Student: The target is a bacterial DUF7832 domain-containing protein: MAIDRIDWHSGAENFPADLPLEAGGTHIGMFIAWVINNNLEGVLHQTDSPESVGKVKSRQMTGTEFLIKECDEKFWEDDLNPEGFEFAKHYYESNAYYGDYEAALVTTEPTLYHVQDTWENYNKLSPYIDFAFKKWRKAKSKRWWQFW

The starting binder is this nanobody: EVQLVESGGGVVQPGRSLRLSCAASGFIFSNFAMHWVRQAPGKGLEWIGNIDVKGNTEYNPSLKSLVTISRDDSTNTLYLQMNSLRAEDTAIYYCARPPFGAVIGPSNIEYLQYWGKGTLVTVSS

Here is the predicted structure of the unmutated complex.
């Protein structure tokens, strides 16, 4: 099952008619960029897309461009390594990511789709994701010790 | 993990009423519009309706007089009330949740992200 897809948004009733279809993927691409910058991408990308992974890390390619070029506009479990997928289930699929995305980037915009796909916006968002990841990892470590 | 579990299906006589439930977990239920969809044997998916976060409902015009959707955010439960059931209402009934931030309607129900396993309703004459 896909975690998210551009066409789920660009085909939605609330998608602004004045935006390109790719605008449905900006929030997805921001998360993917963070995943790659934290080495949580799946082995598929490490073996089949290493140049594009490198371009995301060097900011020559956005996560949205990666999503389009390397992921066929679909964000799947296999795009993540096991830890990355467990975090995405906790953070992305639970809607916690949506709350952080809105808080960081959707302040005066009519919709989340109006957020520009820029590294400046990524820099505003990534501290929220960093915090959520560190918190999740710490909680996961605590539970491990509790079982011993 | 996101889970949707339908219940309340079974065999019912024509003309009777039935209330289905959908128990939701693994997400903030009150932040999502929720949908009911059905699939009669050998047929495609048919959208029944939705209920938004404020409790406003929208229905398939062909079913509008027969169904009522409600939600209880305190118990994370979605409901479908069906009245005056007919043999043609025999179907598997699914609850479904849209993707993050997307508004899904009758023309694009294939984009509903999470689906329950369904509950079978059989209207037997």
């Amino acid at each position: 099952m896909a975690i998210d897809r551009i066409d789920w948004h660009s085909g939605a009733e609330n998608f602004p008619a004045d935006l390109p279809l790719e605008a449905g993927g900006t929030h997805i691409g921001m998360f993917i960029a963070w995943v790659i910058n934290n080495n949580l991408e799946g082995v598929l990308h490490q073996t089949d897309s290493p140049e594009s992974v490198g371009k995301v890390k060097s900011r020559q390619m956005t996560g949205t461009e990666f999503l389009i070029k390397e992921c066929d506009e679909k964000f799947w479990e296999d795009d993540l390594n096991p830890e990355g997928f467990e975090f995405a289930k906790h953070y992305y699929e639970s809607n916690a990511y949506y709350g952080d995305y809105e808080a960081a980037l959707v302040t005066t915009e009519p919709t989340l789709y109006h957020v520009q796909d820029t590294w400046e916006n990524y820099n505003k968002l990534s501290p929220y994701i960093d915090f959520a990841f560190k918190k999740w990892r710490k909680a996961k470590s605590k539970r491990w010790w509790q079982f011993w | 993990e996101v889970q949707l579990v339908e219940s309340g299906g079974g065999v019912v006589q024509p003309g009777r009423s039935l209330r289905l439930s959908c128990a939701a977990s693994g997400f903030i239920f009150s932040n999502f519009a929720m949908h009911w969809v059905r699939q009669a044997p050998g047929k495609g998916l048919e959208w029944i309706g939705n209920i938004d976060v404020k409790g406003n409902t929208e229905y398939n015009p062909s079913l509008k007089s027969l169904v009522t959707i409600s939600r209880d955010d305190s118990t994370n439960t979605l409901y479908l009330q069906m009245n005056s059931l007919r043999a043609e209402d025999t179907a598997i009934y699914y609850c479904a949740r849209p993707p993050f931030g997307a508004v899904i309607g009758p023309s694009n129900i294939e984009y509903l992200q999470y689906w329950g396993k369904g509950t079978l309703v059989t209207v037997s004459s």

Where do they meet?

Tutor: Mostly along the binder's CDR3 loop. It packs against target Trp8, hydrogen bonds to the target's Glu13 and Asn14 loop, and reaches target His27 and Tyr98. CDR1 meets target Asn95. Numbering runs sequentially along each chain, with no antibody scheme. All structures and binding effects here are computational predictions, not experimental measurements.

Student: The first trial swaps the binder's tyrosine 111 to valine. Its ring rests on target Trp8 and Gly11. What happens?

Tutor: Computed binding goes down, and the variant has no reliable pose. Valine probably cannot cover the surface that the broad ring does.

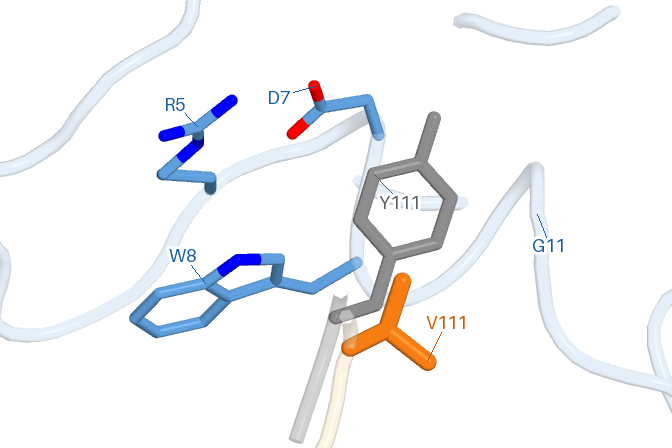
Tyrosine 111 to valine near target Trp8 and Gly11, with the old side chain gray, the new orange and target residues blue. Here and below, any dashes link polar atoms that lie close in one sampled model; the description keeps to bonds found in a majority of the models.

Student: What about phenylalanine 100 to serine with proline 106 to glycine? The phenylalanine lies against target His27 and Tyr98, its backbone bonding to His9, while the proline grazes target Glu13.

Tutor: The pair scores below the starting design, with no dependable placement. Glycine in place of rigid proline may loosen CDR3, though this trial cannot separate the swaps.

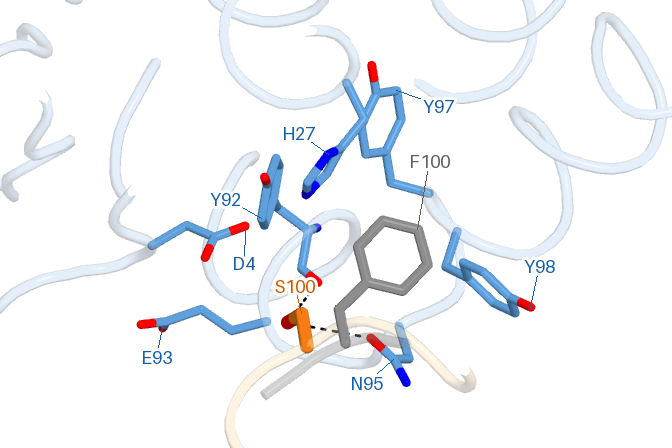
Phenylalanine 100 to serine, with target His27, Tyr92 and Tyr98.

Student: And alanine 102 to isoleucine with valine 103 to methionine? The alanine lightly touches target Trp8, His9, Ala12, Asn14 and Tyr113. The valine meets target Glu13 and Asn14 through packing and backbone hydrogen bonds.

Tutor: That is a predicted loss, and the pose is uncertain. Both side chains grow, so crowding against the target loop is plausible.

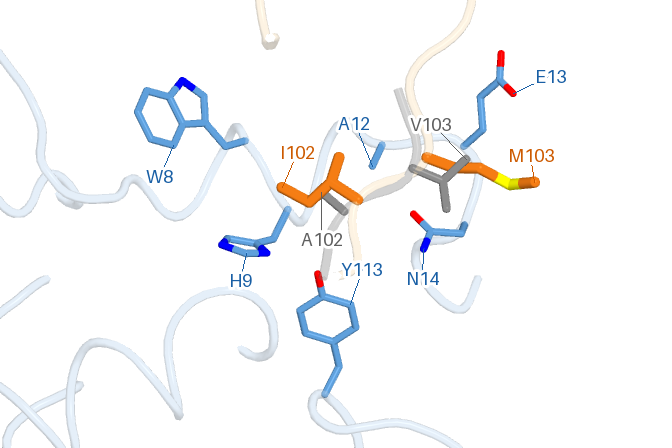
Alanine 102 to isoleucine and valine 103 to methionine, near target Trp8, Glu13 and Asn14.

Student: Suppose phenylalanine 100 to serine comes alone, taking the ring away from target His27 and Tyr98?

Tutor: It scores about level with the start, which remains the current lead. The pose shifts: the serine meets target Tyr92 and Glu93, and CDR1 gains hydrogen bonds to target Ser94 and Asn95, while binder Gly101 and Val103 lose theirs to the target loop. These changes may cancel. The earlier loss therefore seems to involve the glycine at 106, alone or in combination.

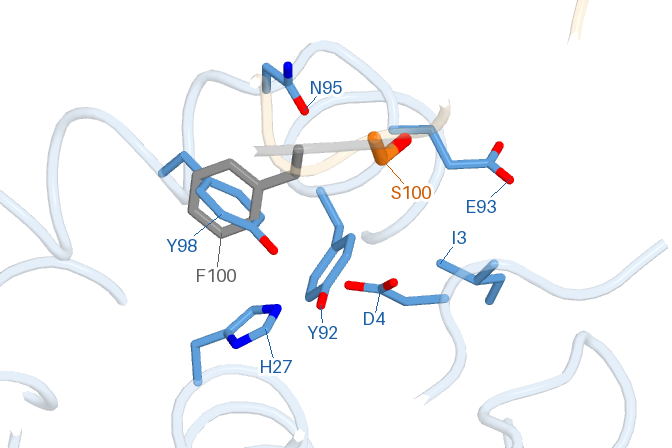
Phenylalanine 100 to serine, with target Tyr92, Glu93 and Tyr98.

Student: Next come asparagine 31 to tyrosine and asparagine 108 to aspartate. The former residue skims target Asn95, and the latter hydrogen bonds to the backbone of target Gly11.

Tutor: Together they come out behind in the prediction, without a trustworthy pose. Aspartate lacks asparagine's hydrogen bond donor, which could break that backbone link.

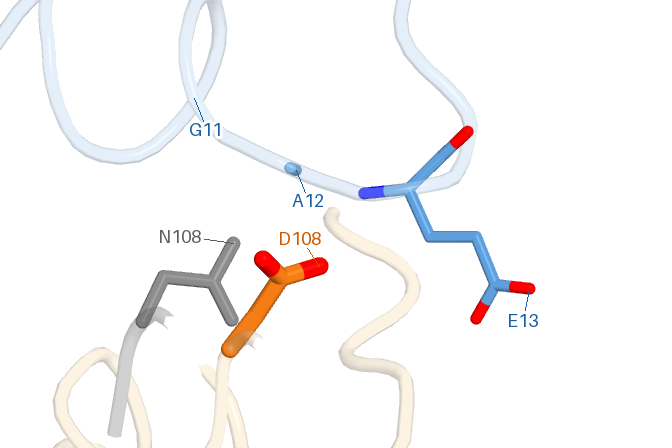
Asparagine 108 to aspartate beside target Gly11 and Glu13.

Student: How about phenylalanine 32 to tyrosine, where the ring meets target Asn95, plus valine 103 to threonine, against target Glu13 and Asn14?

Tutor: They are expected to reduce affinity. No clear pose emerges to explain why, though each introduces a hydroxyl that may be costly to bury.

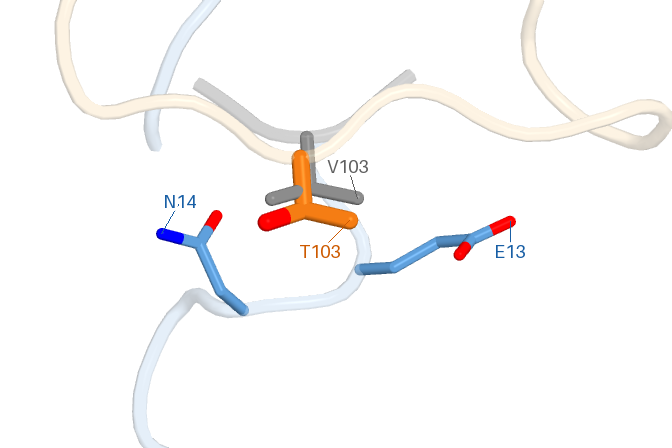
Valine 103 to threonine beside target Glu13 and Asn14.

Student: Now glycine 101 to glutamine joins asparagine 108 to aspartate. The glycine's backbone bonds to target Asn14, and the asparagine bonds to target Gly11.

Tutor: Computed binding goes down, and the placement is unresolved. Position 101 may need glycine's small size or flexibility, but the aspartate could equally be responsible.

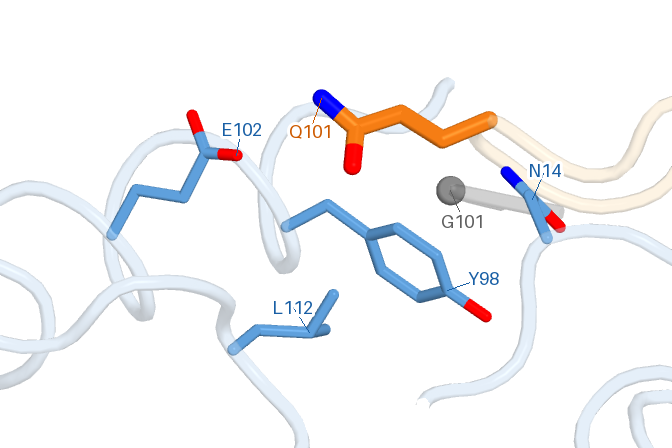
Glycine 101 to glutamine among target Asn14, Tyr98 and Leu112.

Student: What of phenylalanine 100 to tryptophan and glycine 101 to tryptophan, in the stretch contacting target His9, His27, Tyr98 and Asn14?

Tutor: This variant scores below the start and cannot be placed with confidence. Adjacent indole rings are probably too bulky here.

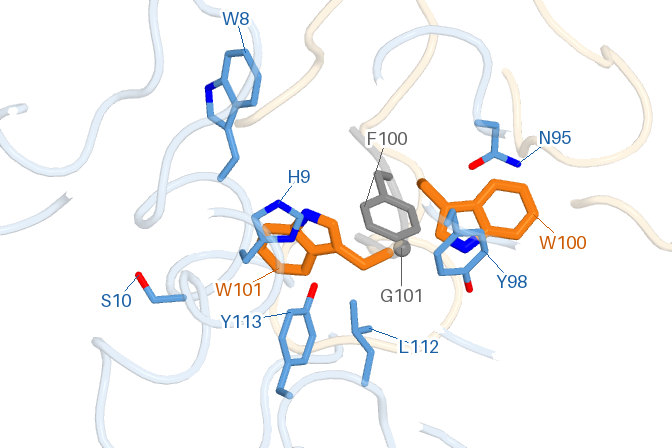
Phenylalanine 100 and glycine 101 to tryptophan, laid onto the earlier pose near target Trp8, His9 and Tyr98.

Student: Another trial pairs asparagine 31 to tyrosine with valine 103 to isoleucine. The asparagine hardly reaches target Asn95, while the valine sits on target Glu13 and Asn14.

Tutor: It comes out ahead in the prediction and becomes the current lead. Binder Tyr31 spreads over target Asn95, Tyr98 and Gly99, and binder Ile103 keeps the backbone bonds and the packing on target Asn14. The ring's wider coverage is a plausible reason, though neither swap is isolated. Elsewhere, binder Phe100 reaches target Tyr101, binder Gly105 loses its bond to target Glu13, and binder Glu58 now sits near that same negative residue.

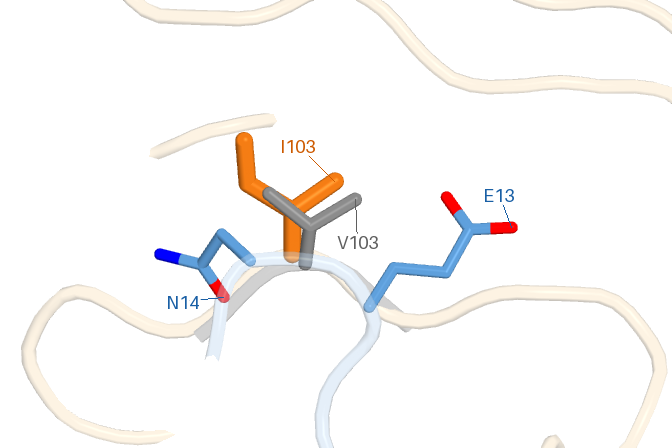
Valine 103 to isoleucine beside target Glu13 and Asn14.

Student: On that design, CDR2 takes valine 53 to lysine and glutamate 58 to lysine. The valine has no lasting contact, and the glutamate faces target Glu13.

Tutor: Computed binding goes up, and both swaps carry forward. Binder Lys53 forms a salt bridge with target Glu102 and a hydrogen bond to target Tyr98. Binder Lys58 packs against target Glu13 and forms a salt bridge where like charges had met. Complementing these acidic residues probably helps, although each lysine's share is unknown.

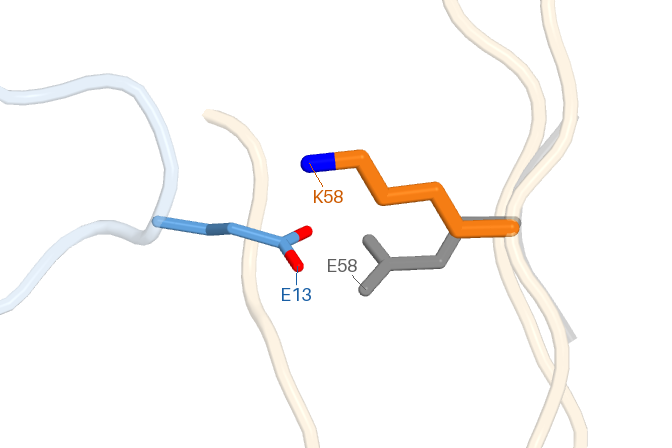
Glutamate 58 to lysine beside target Glu13.

Student: What if asparagine 108 to aspartate comes with tyrosine 111 to valine? The asparagine bonds to target Gly11, and the ring now covers target Asp7, Trp8 and Gly11.

Tutor: The predicted loss is large, and no credible pose remains. Both swaps disturb the same patch, so a hydrogen bond and broad packing may vanish together.

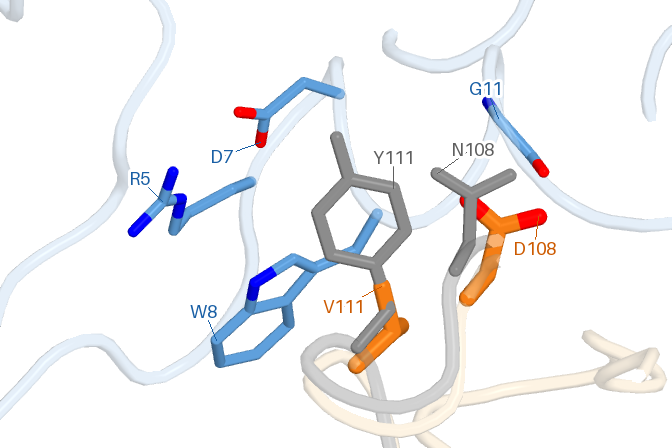
Tyrosine 111 to valine and asparagine 108 to aspartate, near target Asp7, Trp8 and Gly11.

Student: And tyrosine 111 to valine, on that same patch, with serine 107 to glycine? The serine has no consistent target partner.

Tutor: That scores below the current lead. The glycine makes no steady contact either, and the valine retains only target Trp8, although binder Phe100 gains packing on target His9. Lost coverage is the likely cost, consistent with the valine's result alone.

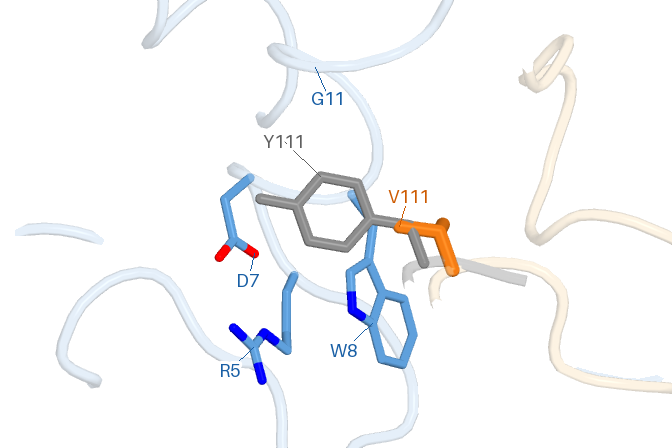
Tyrosine 111 to valine, with target Asp7, Trp8 and Gly11.

Student: Then phenylalanine 32 to serine, alone. That ring leans on target Asn95.

Tutor: It brings a large predicted gain and becomes the current lead. The serine only brushes target Asn95, while binder Ile28 gains packing on target Ala96 and binder Phe100 loses its backbone bond to target His9. Removing the ring may let CDR1 settle better, but the contacts do not fully explain so large an effect.

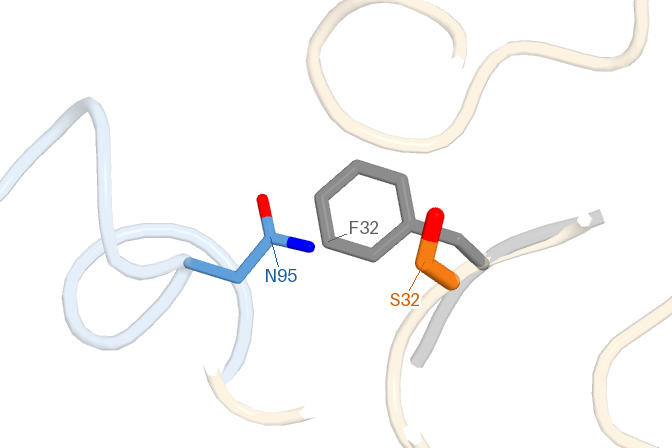
Phenylalanine 32 to serine beside target Asn95.

Student: How does isoleucine 103 to aspartate fare? The isoleucine rests on target Asn14, with backbone bonds to that residue and target Glu13.

Tutor: It is expected to reduce affinity. Those local contacts survive, but binder Tyr31 loses its packing on target Tyr98, binder Lys53 its bond to that residue, and binder Phe100 its contact with target Tyr101. A negative charge near target Glu13 may unsettle the wider fit.

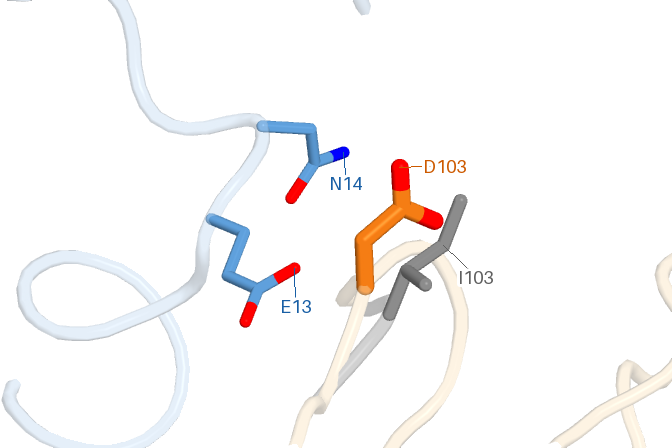
Isoleucine 103 to aspartate beside target Glu13 and Asn14.

Student: Phenylalanine 100 to serine returns in this background, where the ring nestles among target His27, Tyr92, Tyr97, Tyr98, Tyr101 and Leu112. What follows?

Tutor: Computed binding is essentially unchanged, and the current lead keeps phenylalanine. The serine packs only against target Tyr98, while binder Ile28 gains a backbone bond to target Asn95, perhaps compensating. A well-surrounded side chain is not necessarily indispensable.

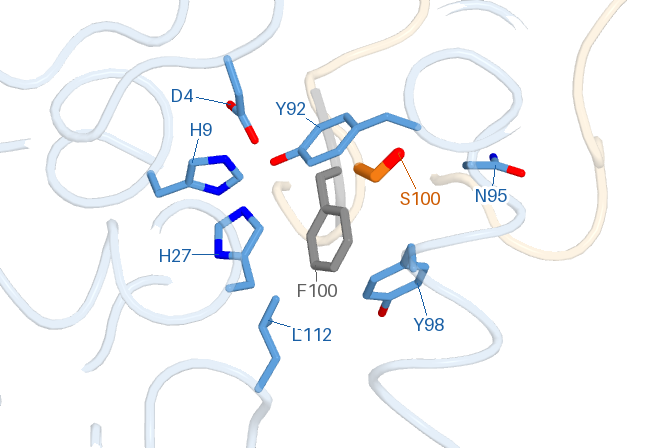
Phenylalanine 100 to serine among target His27, Tyr92, Tyr98 and Leu112.

Student: What about isoleucine 103 to serine, at the contact with target Glu13 and Asn14?

Tutor: It comes out behind in the prediction. The serine keeps the local contacts and binder Gly105 regains its bond to target Glu13, but binder Ile104 leaves target Ala12. Since a neutral residue also loses, charge is unlikely to be the whole story. A branched hydrocarbon side chain may help shape the loop.

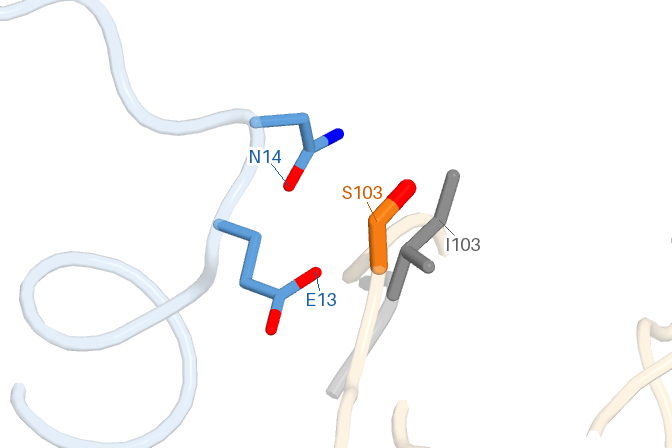
Isoleucine 103 to serine beside target Glu13 and Asn14.

Student: Next are isoleucine 104 to arginine and glutamine 113 to lysine. The isoleucine touches target Ala12, and the glutamine lies on target Trp8 and bonds to the backbone of target Ile3.

Tutor: The pair scores far below the current lead. Yet the arginine adds packing and a hydrogen bond at target Trp8, and the lysine adds a salt bridge to target Glu93 and contacts with target Met1 and Ala2. Meanwhile, binder Tyr111 loses target Asp7 and Gly11. That loss, or the cost of burying charges, may outweigh the additions.

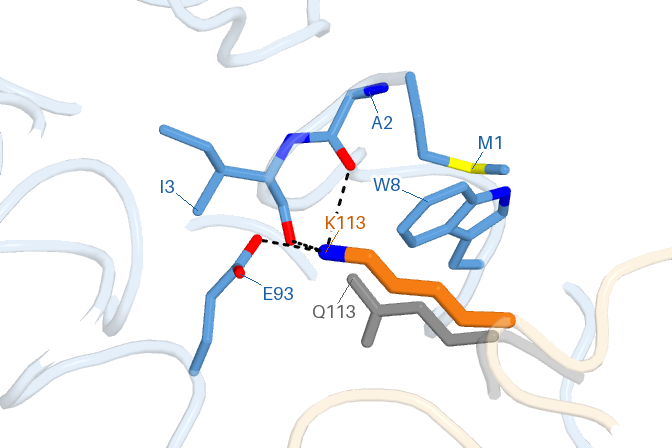
Glutamine 113 to lysine among target Ile3, Trp8 and Glu93.

Student: And arginine 97 to threonine with isoleucine 103 to threonine? The arginine bonds to the backbone of target Glu93, and the isoleucine engages target Glu13 and Asn14.

Tutor: Computed binding goes down sharply. Binder Thr103 preserves the local contacts, while binder Thr97 has no stable partner, probably being too short. Still, other polar residues at 103 lose with those contacts intact, so either swap could contribute.

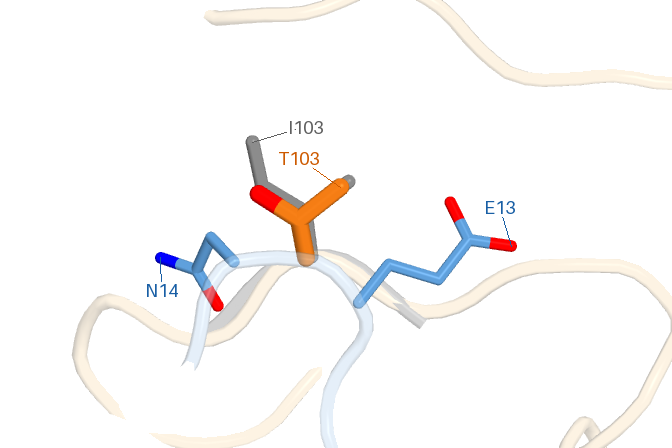
Isoleucine 103 to threonine beside target Glu13 and Asn14.

Student: Which design is best overall?

Tutor: The one carrying asparagine 31 to tyrosine, phenylalanine 32 to serine, valine 53 to lysine, glutamate 58 to lysine and valine 103 to isoleucine. It scores far above the start, with a confidently predicted interface.

Its sequence is: EVQLVESGGGVVQPGRSLRLSCAASGFIFSYSAMHWVRQAPGKGLEWIGNIDKKGNTKYNPSLKSLVTISRDDSTNTLYLQMNSLRAEDTAIYYCARPPFGAIIGPSNIEYLQYWGKGTLVTVSS

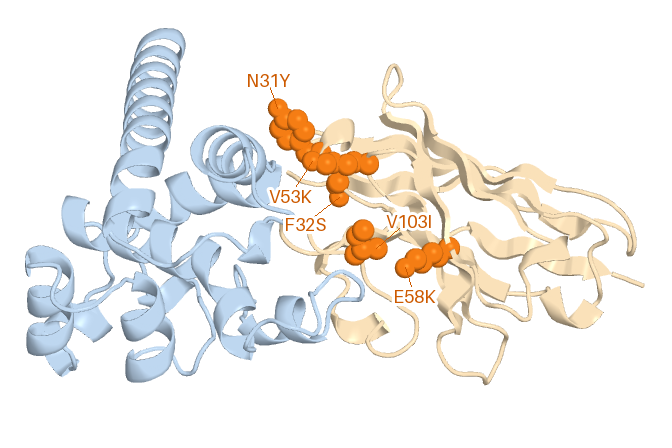
The final complex, with the target pale blue, the binder pale orange and side chains that differ from the start as orange spheres.

Student: So what does this target want from a binder?

Tutor: In CDR1, the predictions favor a small serine at 32, the clearest single gain, beside a tyrosine at 31 covering target Asn95, Tyr98 and Gly99. In CDR2, they favor lysines at 53 and 58 facing the target's acidic surface, though only Lys53, paired with target Glu102, appears among the final contacts.

In CDR3, they favor an aromatic Tyr111 over target Trp8 and a branched, nonpolar residue at 103, whose backbone bonds to target Glu13 and Asn14. Paired swaps suggest, less firmly, keeping binder Arg97, Gly101, Ile104, Pro106, Asn108 and Gln113. Position 100 tolerates serine without benefit. The predictions argue against polar residues at 103, shrinking 111, adding bulk across 100 to 102, and placing positive charges at 104 and 113 together.